The target is an antibiotic biosynthesis monooxygenase from an uncultured delta proteobacterium.

Target sequence: MLAVSVLIEVYPEFIEQFMKAALRHANNTCAKEEGCLGFAVHRHENDPNRFFFYETYRSRKDFDDVHKVAPYLAEYNTLTAPWTKSKEILVWDGVSPDQKT

Starting nanobody, numbered sequentially along the chain: QVQLVESGGGSVQAGGSLRLSCAASGYTSSISTLGWFRQAPGKEREGVAALFLSVGSTYYADSVKGRFTVSLDNAKNTVYLQMNSLKPEDTALYYCAAEVERRRGRRSVIYHYYWGQGTQVTVSA

Modelled complex:
Amino acid sequence: MLAVSVLIEVYPEFIEQFMKAALRHANNTCAKEEGCLGFAVHRHENDPNRFFFYETYRSRKDFDDVHKVAPYLAEYNTLTAPWTKSKEILVWDGVSPDQKT
Amino acid sequence: QVQLVESGGGSVQAGGSLRLSCAASGYTSSISTLGWFRQAPGKEREGVAALFLSVGSTYYADSVKGRFTVSLDNAKNTVYLQMNSLKPEDTALYYCAAEVERRRGRRSVIYHYYWGQGTQVTVSA
Repeated sequence: MLAVSVLIEVYPEFIEQFMKAALRHANNTCAKEEGCLGFAVHRHENDPNRFFFYETYRSRKDFDDVHKVAPYLAEYNTLTAPWTKSKEILVWDGVSPDQKT
Repeated sequence: QVQLVESGGGSVQAGGSLRLSCAASGYTSSISTLGWFRQAPGKEREGVAALFLSVGSTYYADSVKGRFTVSLDNAKNTVYLQMNSLKPEDTALYYCAAEVERRRGRRSVIYHYYWGQGTQVTVSA
């Protein structure tokens, strides 16, 4: 199991458009990718400009070879780029528990 | 830092062609995405075409597929947008954009976005 965390800061005037696009992207990813085990969208408790995505994939191959090359990811990234001040991506190996068997 | 300079805009009749250029300078080895965006009067800025360099893929908006081609000259750090069969609805201010990745710690990649000043494209009927 692979986990991916994404921290995003958006410009204030685009918060609502971004949140709508992010929710749509999360649903789309797991609907289209068998290797997407979860895609959770969070907003920072105090800073409305900041979002946190927690994504889980069956394997590194499912992330690198399926998700990262998907045309709808490219579409989502292109749509949201003008709204995004910055983003930080971390990749994590699943150590334990590997529960969702 | 990355600096982006667009050129090649102008006026053309419908059916014509233009080639936009965007020269990138600075920390260009860290660029992960290069792309073109446009903003027509009274509309939001929208993506037109992009090169996702790390995965080797391209993006085109549906409205420009088959008419526009994005390409990169690595030796010159210059991205191009070849615009063919231009229509009046392609009239907009065209921006070059770069997504720059920077390492932070051993497992973190931070992305920042850089934008050019824009070049005007006007297509008359």

All structures and outcomes here are computed predictions, with nothing measured in a lab.

The binder's Val55, in CDR2, rests against Lys68 and Val69 on a target helix. If we change valine 55 to threonine, do we lose affinity?

Prediction: Yes, affinity falls, and the starting design remains the reference. The variant cannot be placed on the target with confidence, so its contacts offer no explanation.

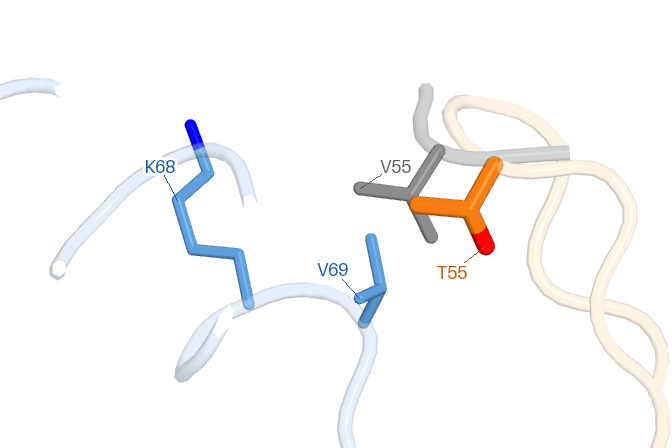
Valine 55 to threonine beside target Lys68 and Val69, with the old side chain gray, the new one orange and target residues blue. Here and below, any dashes link polar atoms that lie close in one sampled model; the description keeps to bonds found in a majority of the models.

In CDR3, the binder's Arg107 forms a salt bridge with target Asp93. Would swapping arginine 107 to glycine disrupt binding?

Prediction: No, it greatly enhances binding, and this variant becomes the reference. Gly107 only grazes target Ile89, Leu90 and Val91, and binder Arg45 leaves target Pro82. These contacts do not explain the gain. Perhaps this arginine-rich loop benefits from less crowding of positive charge.

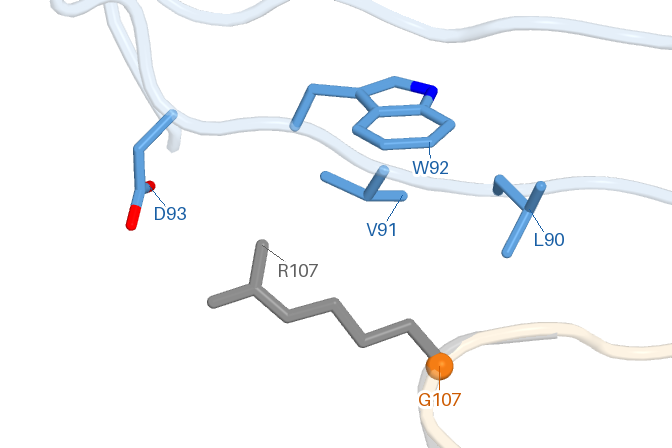
Arginine 107 to glycine, with target Leu90, Val91, Trp92 and Asp93.

The binder's Ser108, in CDR3, hydrogen-bonds to Glu88 and touches Leu90 on a target strand. Where does serine 108 to phenylalanine belong: stronger binder, weaker binder, or no change?

Prediction: Weaker binder. The ring lies against both target residues, but the hydrogen bond is gone. That loss seems to outweigh a new backbone hydrogen bond between binder Gly107 and target Val91.

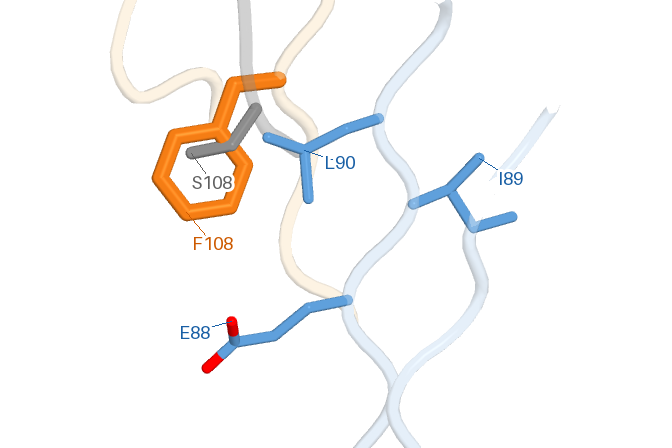
Serine 108 to phenylalanine, with target Glu88, Ile89 and Leu90.

In the binder's CDR3, Arg104 makes a salt bridge with target Glu88, while Arg106 skims target Leu90. With arginine 104 to glycine and arginine 106 to phenylalanine, is the variant a stronger or weaker binder than the reference?

Prediction: Stronger, and both swaps join the reference. Gly104 hardly reaches target Glu88, and Phe106 still only skims Leu90. Thinning the loop's positive charge may again help, though neither swap can be credited alone.

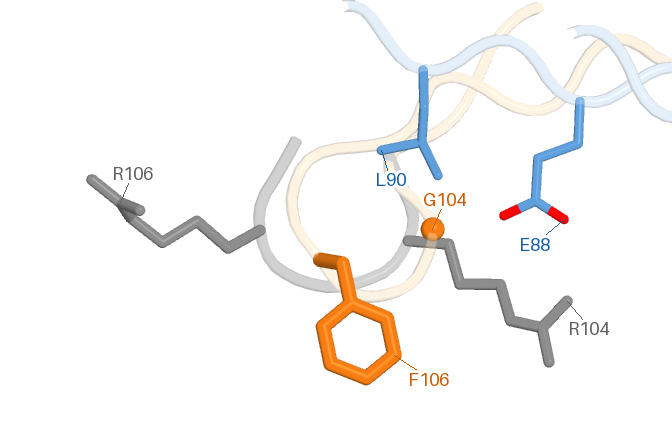
Arginine 104 to glycine and arginine 106 to phenylalanine, with target Glu88 and Leu90.

The binder's Tyr59, in CDR2, lies across target Ala74, Glu75 and Thr78, and its Ser108 contacts target Glu88 and Leu90. Does tyrosine 59 to arginine, together with serine 108 to glycine, damage the interface?

Prediction: Yes, binding likely suffers badly. Both new residues make only glancing contact, and the hydrogen bond to target Glu88 disappears. Binder Phe52 also leaves target Ala74 and Asn77, and binder Glu99 loses its salt bridge to target Lys87. The helix and strand contacts probably loosen together, but the swaps' effects cannot be separated.

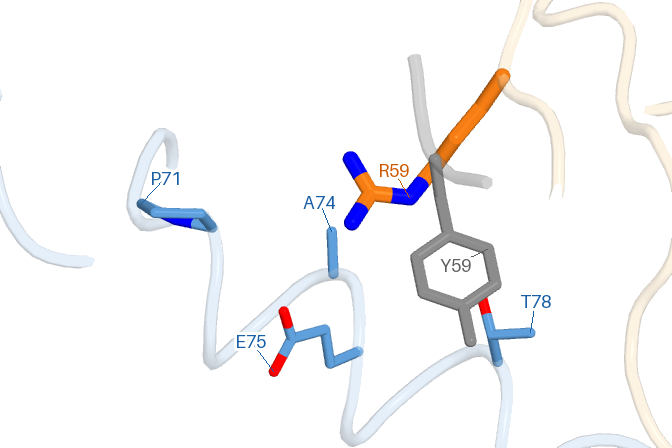
Tyrosine 59 to arginine, with target Pro71, Ala74, Glu75 and Thr78.

The reference keeps Ser108, hydrogen-bonded to target Glu88 and nestled against both it and Leu90. If we change serine 108 to isoleucine, do we lose affinity?

Prediction: Yes, affinity falls. Ile108 retains only the contact with target Leu90. The likely cause is that a hydrocarbon side chain has no hydroxyl to offer the glutamate.

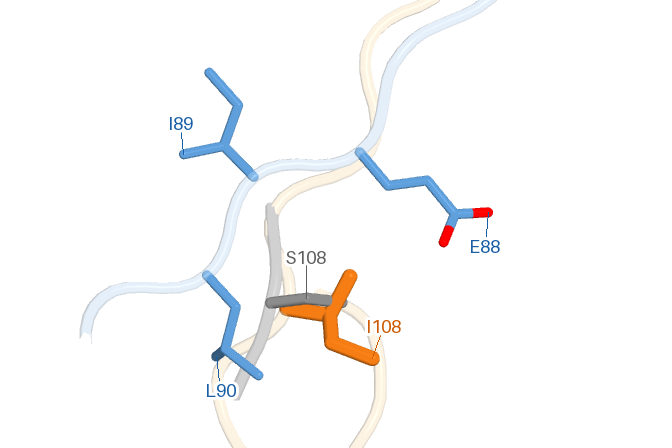
Serine 108 to isoleucine, with target Glu88, Ile89 and Leu90.

In the binder's CDR3, Gly107 brushes target Leu90, while Tyr111 leans on target Lys87 and Ile89 and shares a backbone hydrogen bond with that lysine. Would glycine 107 to serine plus tyrosine 111 to glutamate disrupt binding?

Prediction: Yes, binding is weakened. Ser107 still brushes Leu90. Glu111 keeps its contacts with Lys87 and adds a salt bridge, but loses Ile89, and binder Tyr113 leaves target Thr84. A charge may sit poorly in this partly hydrophobic spot, although the serine could also contribute.

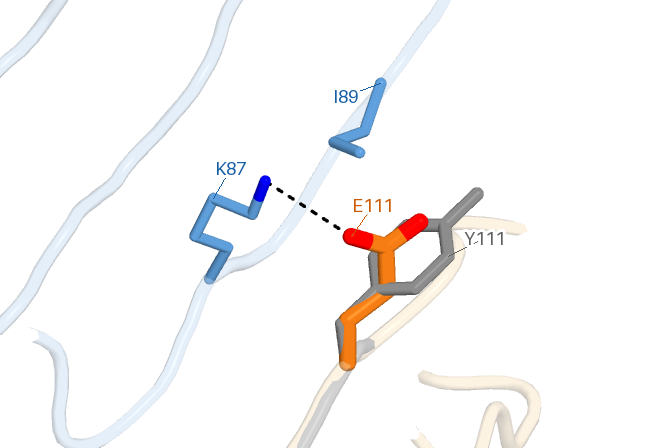
Tyrosine 111 to glutamate, with target Lys87 and Ile89.

The binder's His112, in CDR3, sits against target Ser86, and its Gly107 just reaches target Leu90. Which bin fits glycine 107 to arginine with histidine 112 to tyrosine: stronger binder, weaker binder, or no change?

Prediction: No change, so neither swap is kept. Each new residue touches what its predecessor did, and Arg107 does not recover the salt bridge to target Asp93. Arginine may be tolerable now that two neighbouring arginines are gone, or the swaps may offset each other.

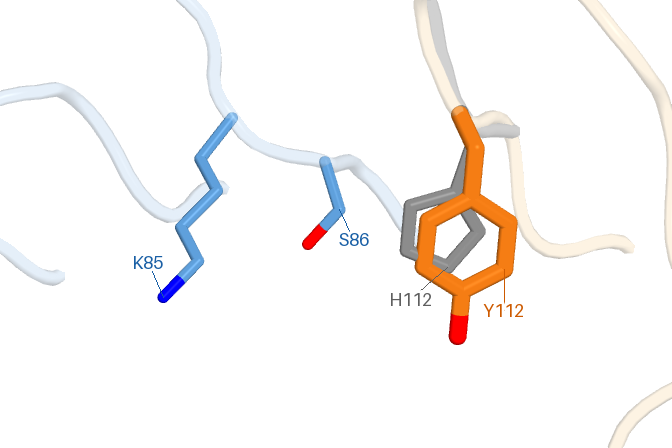
Histidine 112 to tyrosine, with target Lys85 and Ser86.

The binder's Ala50, in CDR2, grazes target Thr78, and its Tyr113, in CDR3, covers target Ala81 and Thr84. Is the variant with alanine 50 to threonine and tyrosine 113 to aspartate a stronger or weaker binder than the reference?

Prediction: Neither, it is about on par, and the reference stands. Thr50 gains a hydrogen bond to target Thr78, while Asp113 keeps little of the ring's packing. The gain and loss may cancel, or both may be unimportant.

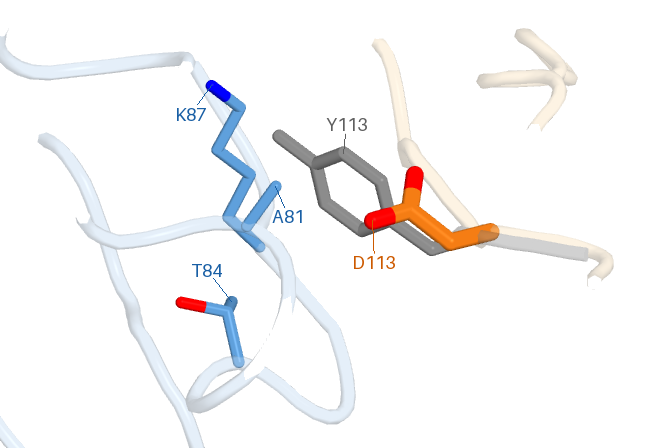
Tyrosine 113 to aspartate, with target Ala81, Thr84 and Lys87.

The binder's Thr33, in CDR1, has no consistent contact with the target. Can you tell whether threonine 33 to alanine damages the interface?

Prediction: It likely benefits binding instead, and this variant becomes the reference. Ala33 makes no consistent contact either, and binder Phe37 loses touch with target Ala81. The contacts leave the gain unexplained, though a smaller residue might let nearby loops settle differently.

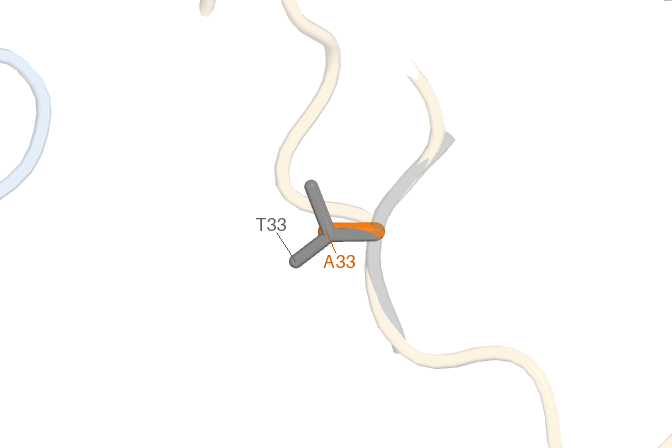
Threonine 33 to alanine, with no target residue near enough to draw.

The binder's Tyr111 still lies against target Lys87 and Ile89, with its backbone bonded to the lysine's. If we change tyrosine 111 to leucine, do we lose affinity?

Prediction: No, affinity is about the same, and the reference keeps tyrosine. Leu111 holds both contacts with Lys87 but loses Ile89, while binder Phe37 regains target Ala81. This suggests that the aromatic ring is dispensable when a nonpolar side chain replaces it.

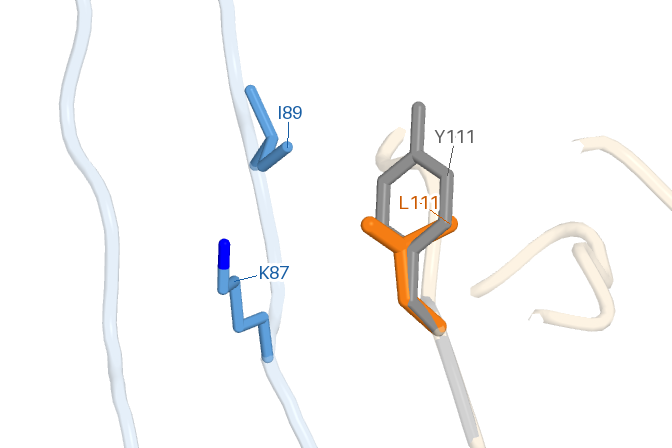
Tyrosine 111 to leucine, with target Lys87 and Ile89.

The binder's Val109, in CDR3, shares a backbone hydrogen bond with target Ile89. Would valine 109 to isoleucine disrupt binding?

Prediction: No, binding looks undisturbed, and the reference is unchanged. The bond persists, and binder Phe37 again reaches target Ala81. Both amino acids suit an extended strand, which probably makes them interchangeable in a backbone pairing.

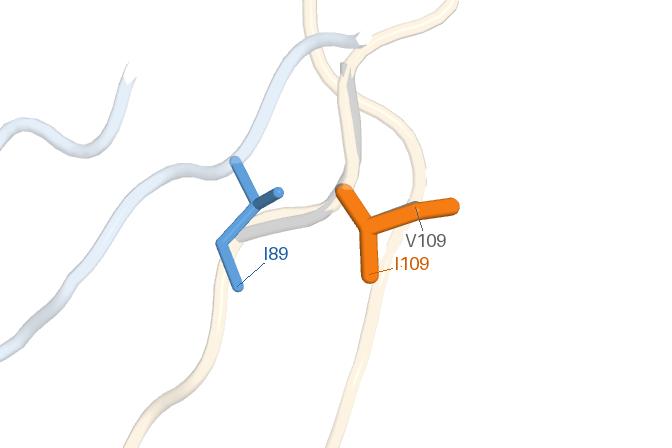
Valine 109 to isoleucine, with target Ile89.

The binder's Tyr59 spans Ala74, Glu75 and Thr78 on a target helix. How would you sort tyrosine 59 to lysine: stronger binder, weaker binder, or no change?

Prediction: A much weaker binder. Lys59 scarcely reaches Ala74. Binder Phe52 loses target Ala74 and Asn77, and binder Val55 loses target Lys68, while binder Arg45 and His112 pick up target Pro82 and Ser86, respectively. A flexible, charged chain apparently cannot replace the flat ring that seats CDR2.

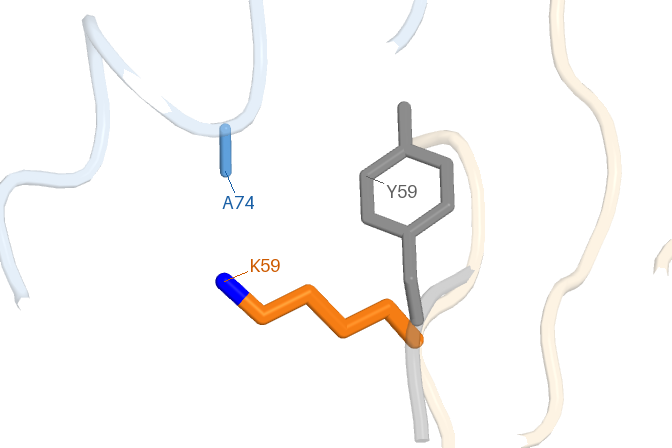
Tyrosine 59 to lysine near target Ala74, with the old binder overlaid on the new pose.

The reference retains Tyr59 against target Ala74, Glu75 and Thr78. Does tyrosine 59 to proline give a stronger or weaker binder?

Prediction: Far weaker. Pro59 holds only Ala74, and binder Val55 loses target Lys68, though binder Phe37 gains target Ala81. Proline is uncharged, so the missing aromatic surface is the likely common cause at this position. It may also strain the backbone.

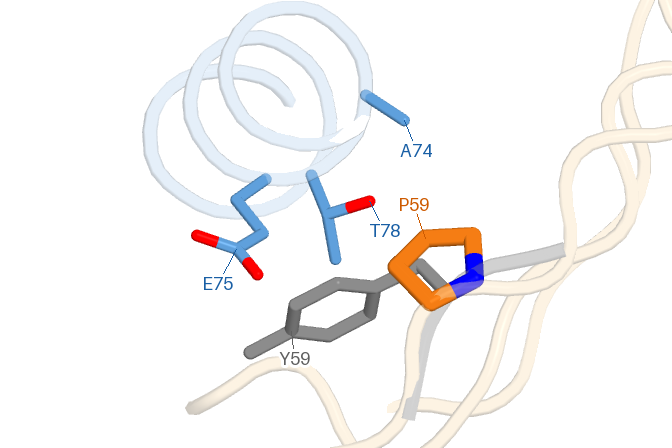
Tyrosine 59 to proline, with target Ala74, Glu75 and Thr78.

In the binder's CDR2, Phe52 presses on target Ala74 and Asn77, and Tyr59 on target Ala74, Glu75 and Thr78. Do phenylalanine 52 to leucine and tyrosine 59 to aspartate together damage the interface?

Prediction: Yes, binding likely suffers severely. Neither new residue keeps a stable contact. Other binder residues lose packing against target Lys68, Ala81 and Ile89, while contacts form with target Pro82, Lys85 and Ser86. Losing Tyr59 could be enough to explain this, so the cost of the leucine is unknown.

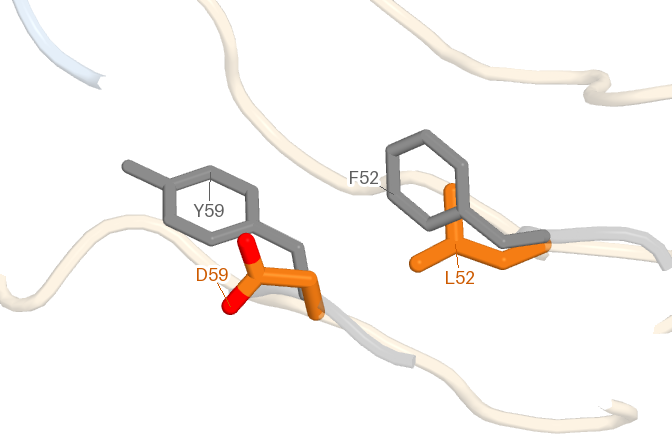
Phenylalanine 52 to leucine and tyrosine 59 to aspartate, with the old binder overlaid on the new pose and no target residue near enough to draw.

The binder's Ser108 hydrogen-bonds to target Glu88 and sits against both it and Leu90. If we change serine 108 to aspartate, do we lose affinity?

Prediction: Yes, affinity falls. Asp108 still touches target Leu90, but it loses the hydrogen bond and puts a negative charge beside Glu88, which probably repels it.

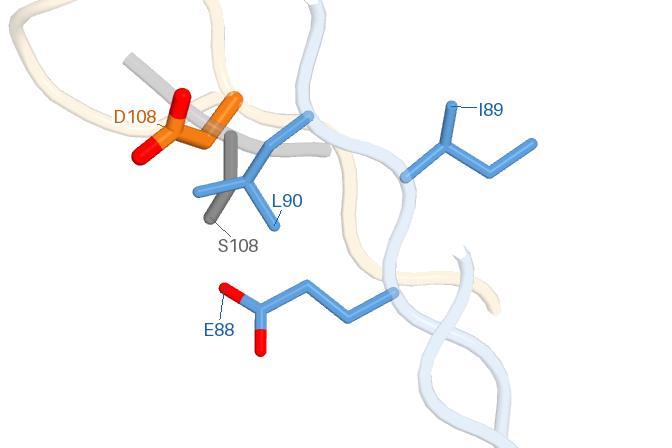
Serine 108 to aspartate, with target Glu88, Ile89 and Leu90.

The best design carries threonine 33 to alanine, arginine 104 to glycine, arginine 106 to phenylalanine and arginine 107 to glycine. It is predicted to bind far better than the starting nanobody, with a confidently modelled interface.

Final sequence: QVQLVESGGGSVQAGGSLRLSCAASGYTSSISALGWFRQAPGKEREGVAALFLSVGSTYYADSVKGRFTVSLDNAKNTVYLQMNSLKPEDTALYYCAAEVERRGGFGSVIYHYYWGQGTQVTVSA

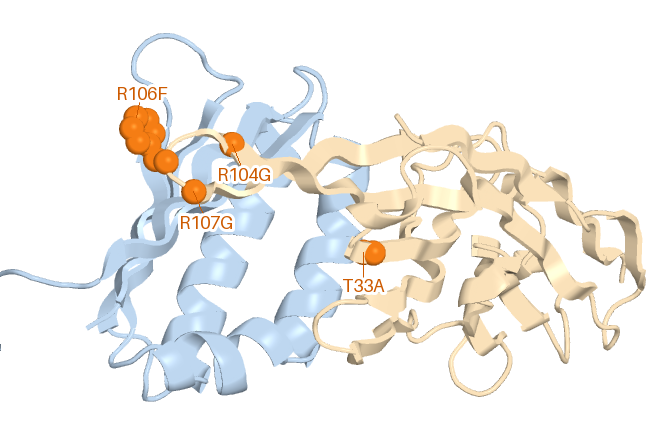
The final complex, with the target pale blue, the binder pale orange and side chains that differ from the start as orange spheres.

The predictions favor a binder that covers the target's helical surface with aromatic side chains. Binder Tyr59 is the clearest case, joined by Phe52 and the untested framework residues Phe37 and Trp115. At binder position 55, nonpolar valine is preferred to threonine.

Along the target strand, they favor backbone pairing through binder positions 109 and 111, where isoleucine and leucine, respectively, are also tolerated. Binder position 108 needs a small hydrogen-bond donor, serine, facing target Glu88. Binder Glu99, never swapped, forms a salt bridge with target Lys87.

The predictions also favor alanine at binder position 33 and fewer arginines in CDR3, even at the price of salt bridges. They argue against replacing Tyr59, against bulky or acidic residues at position 108 and, less certainly, against a negative charge at position 111.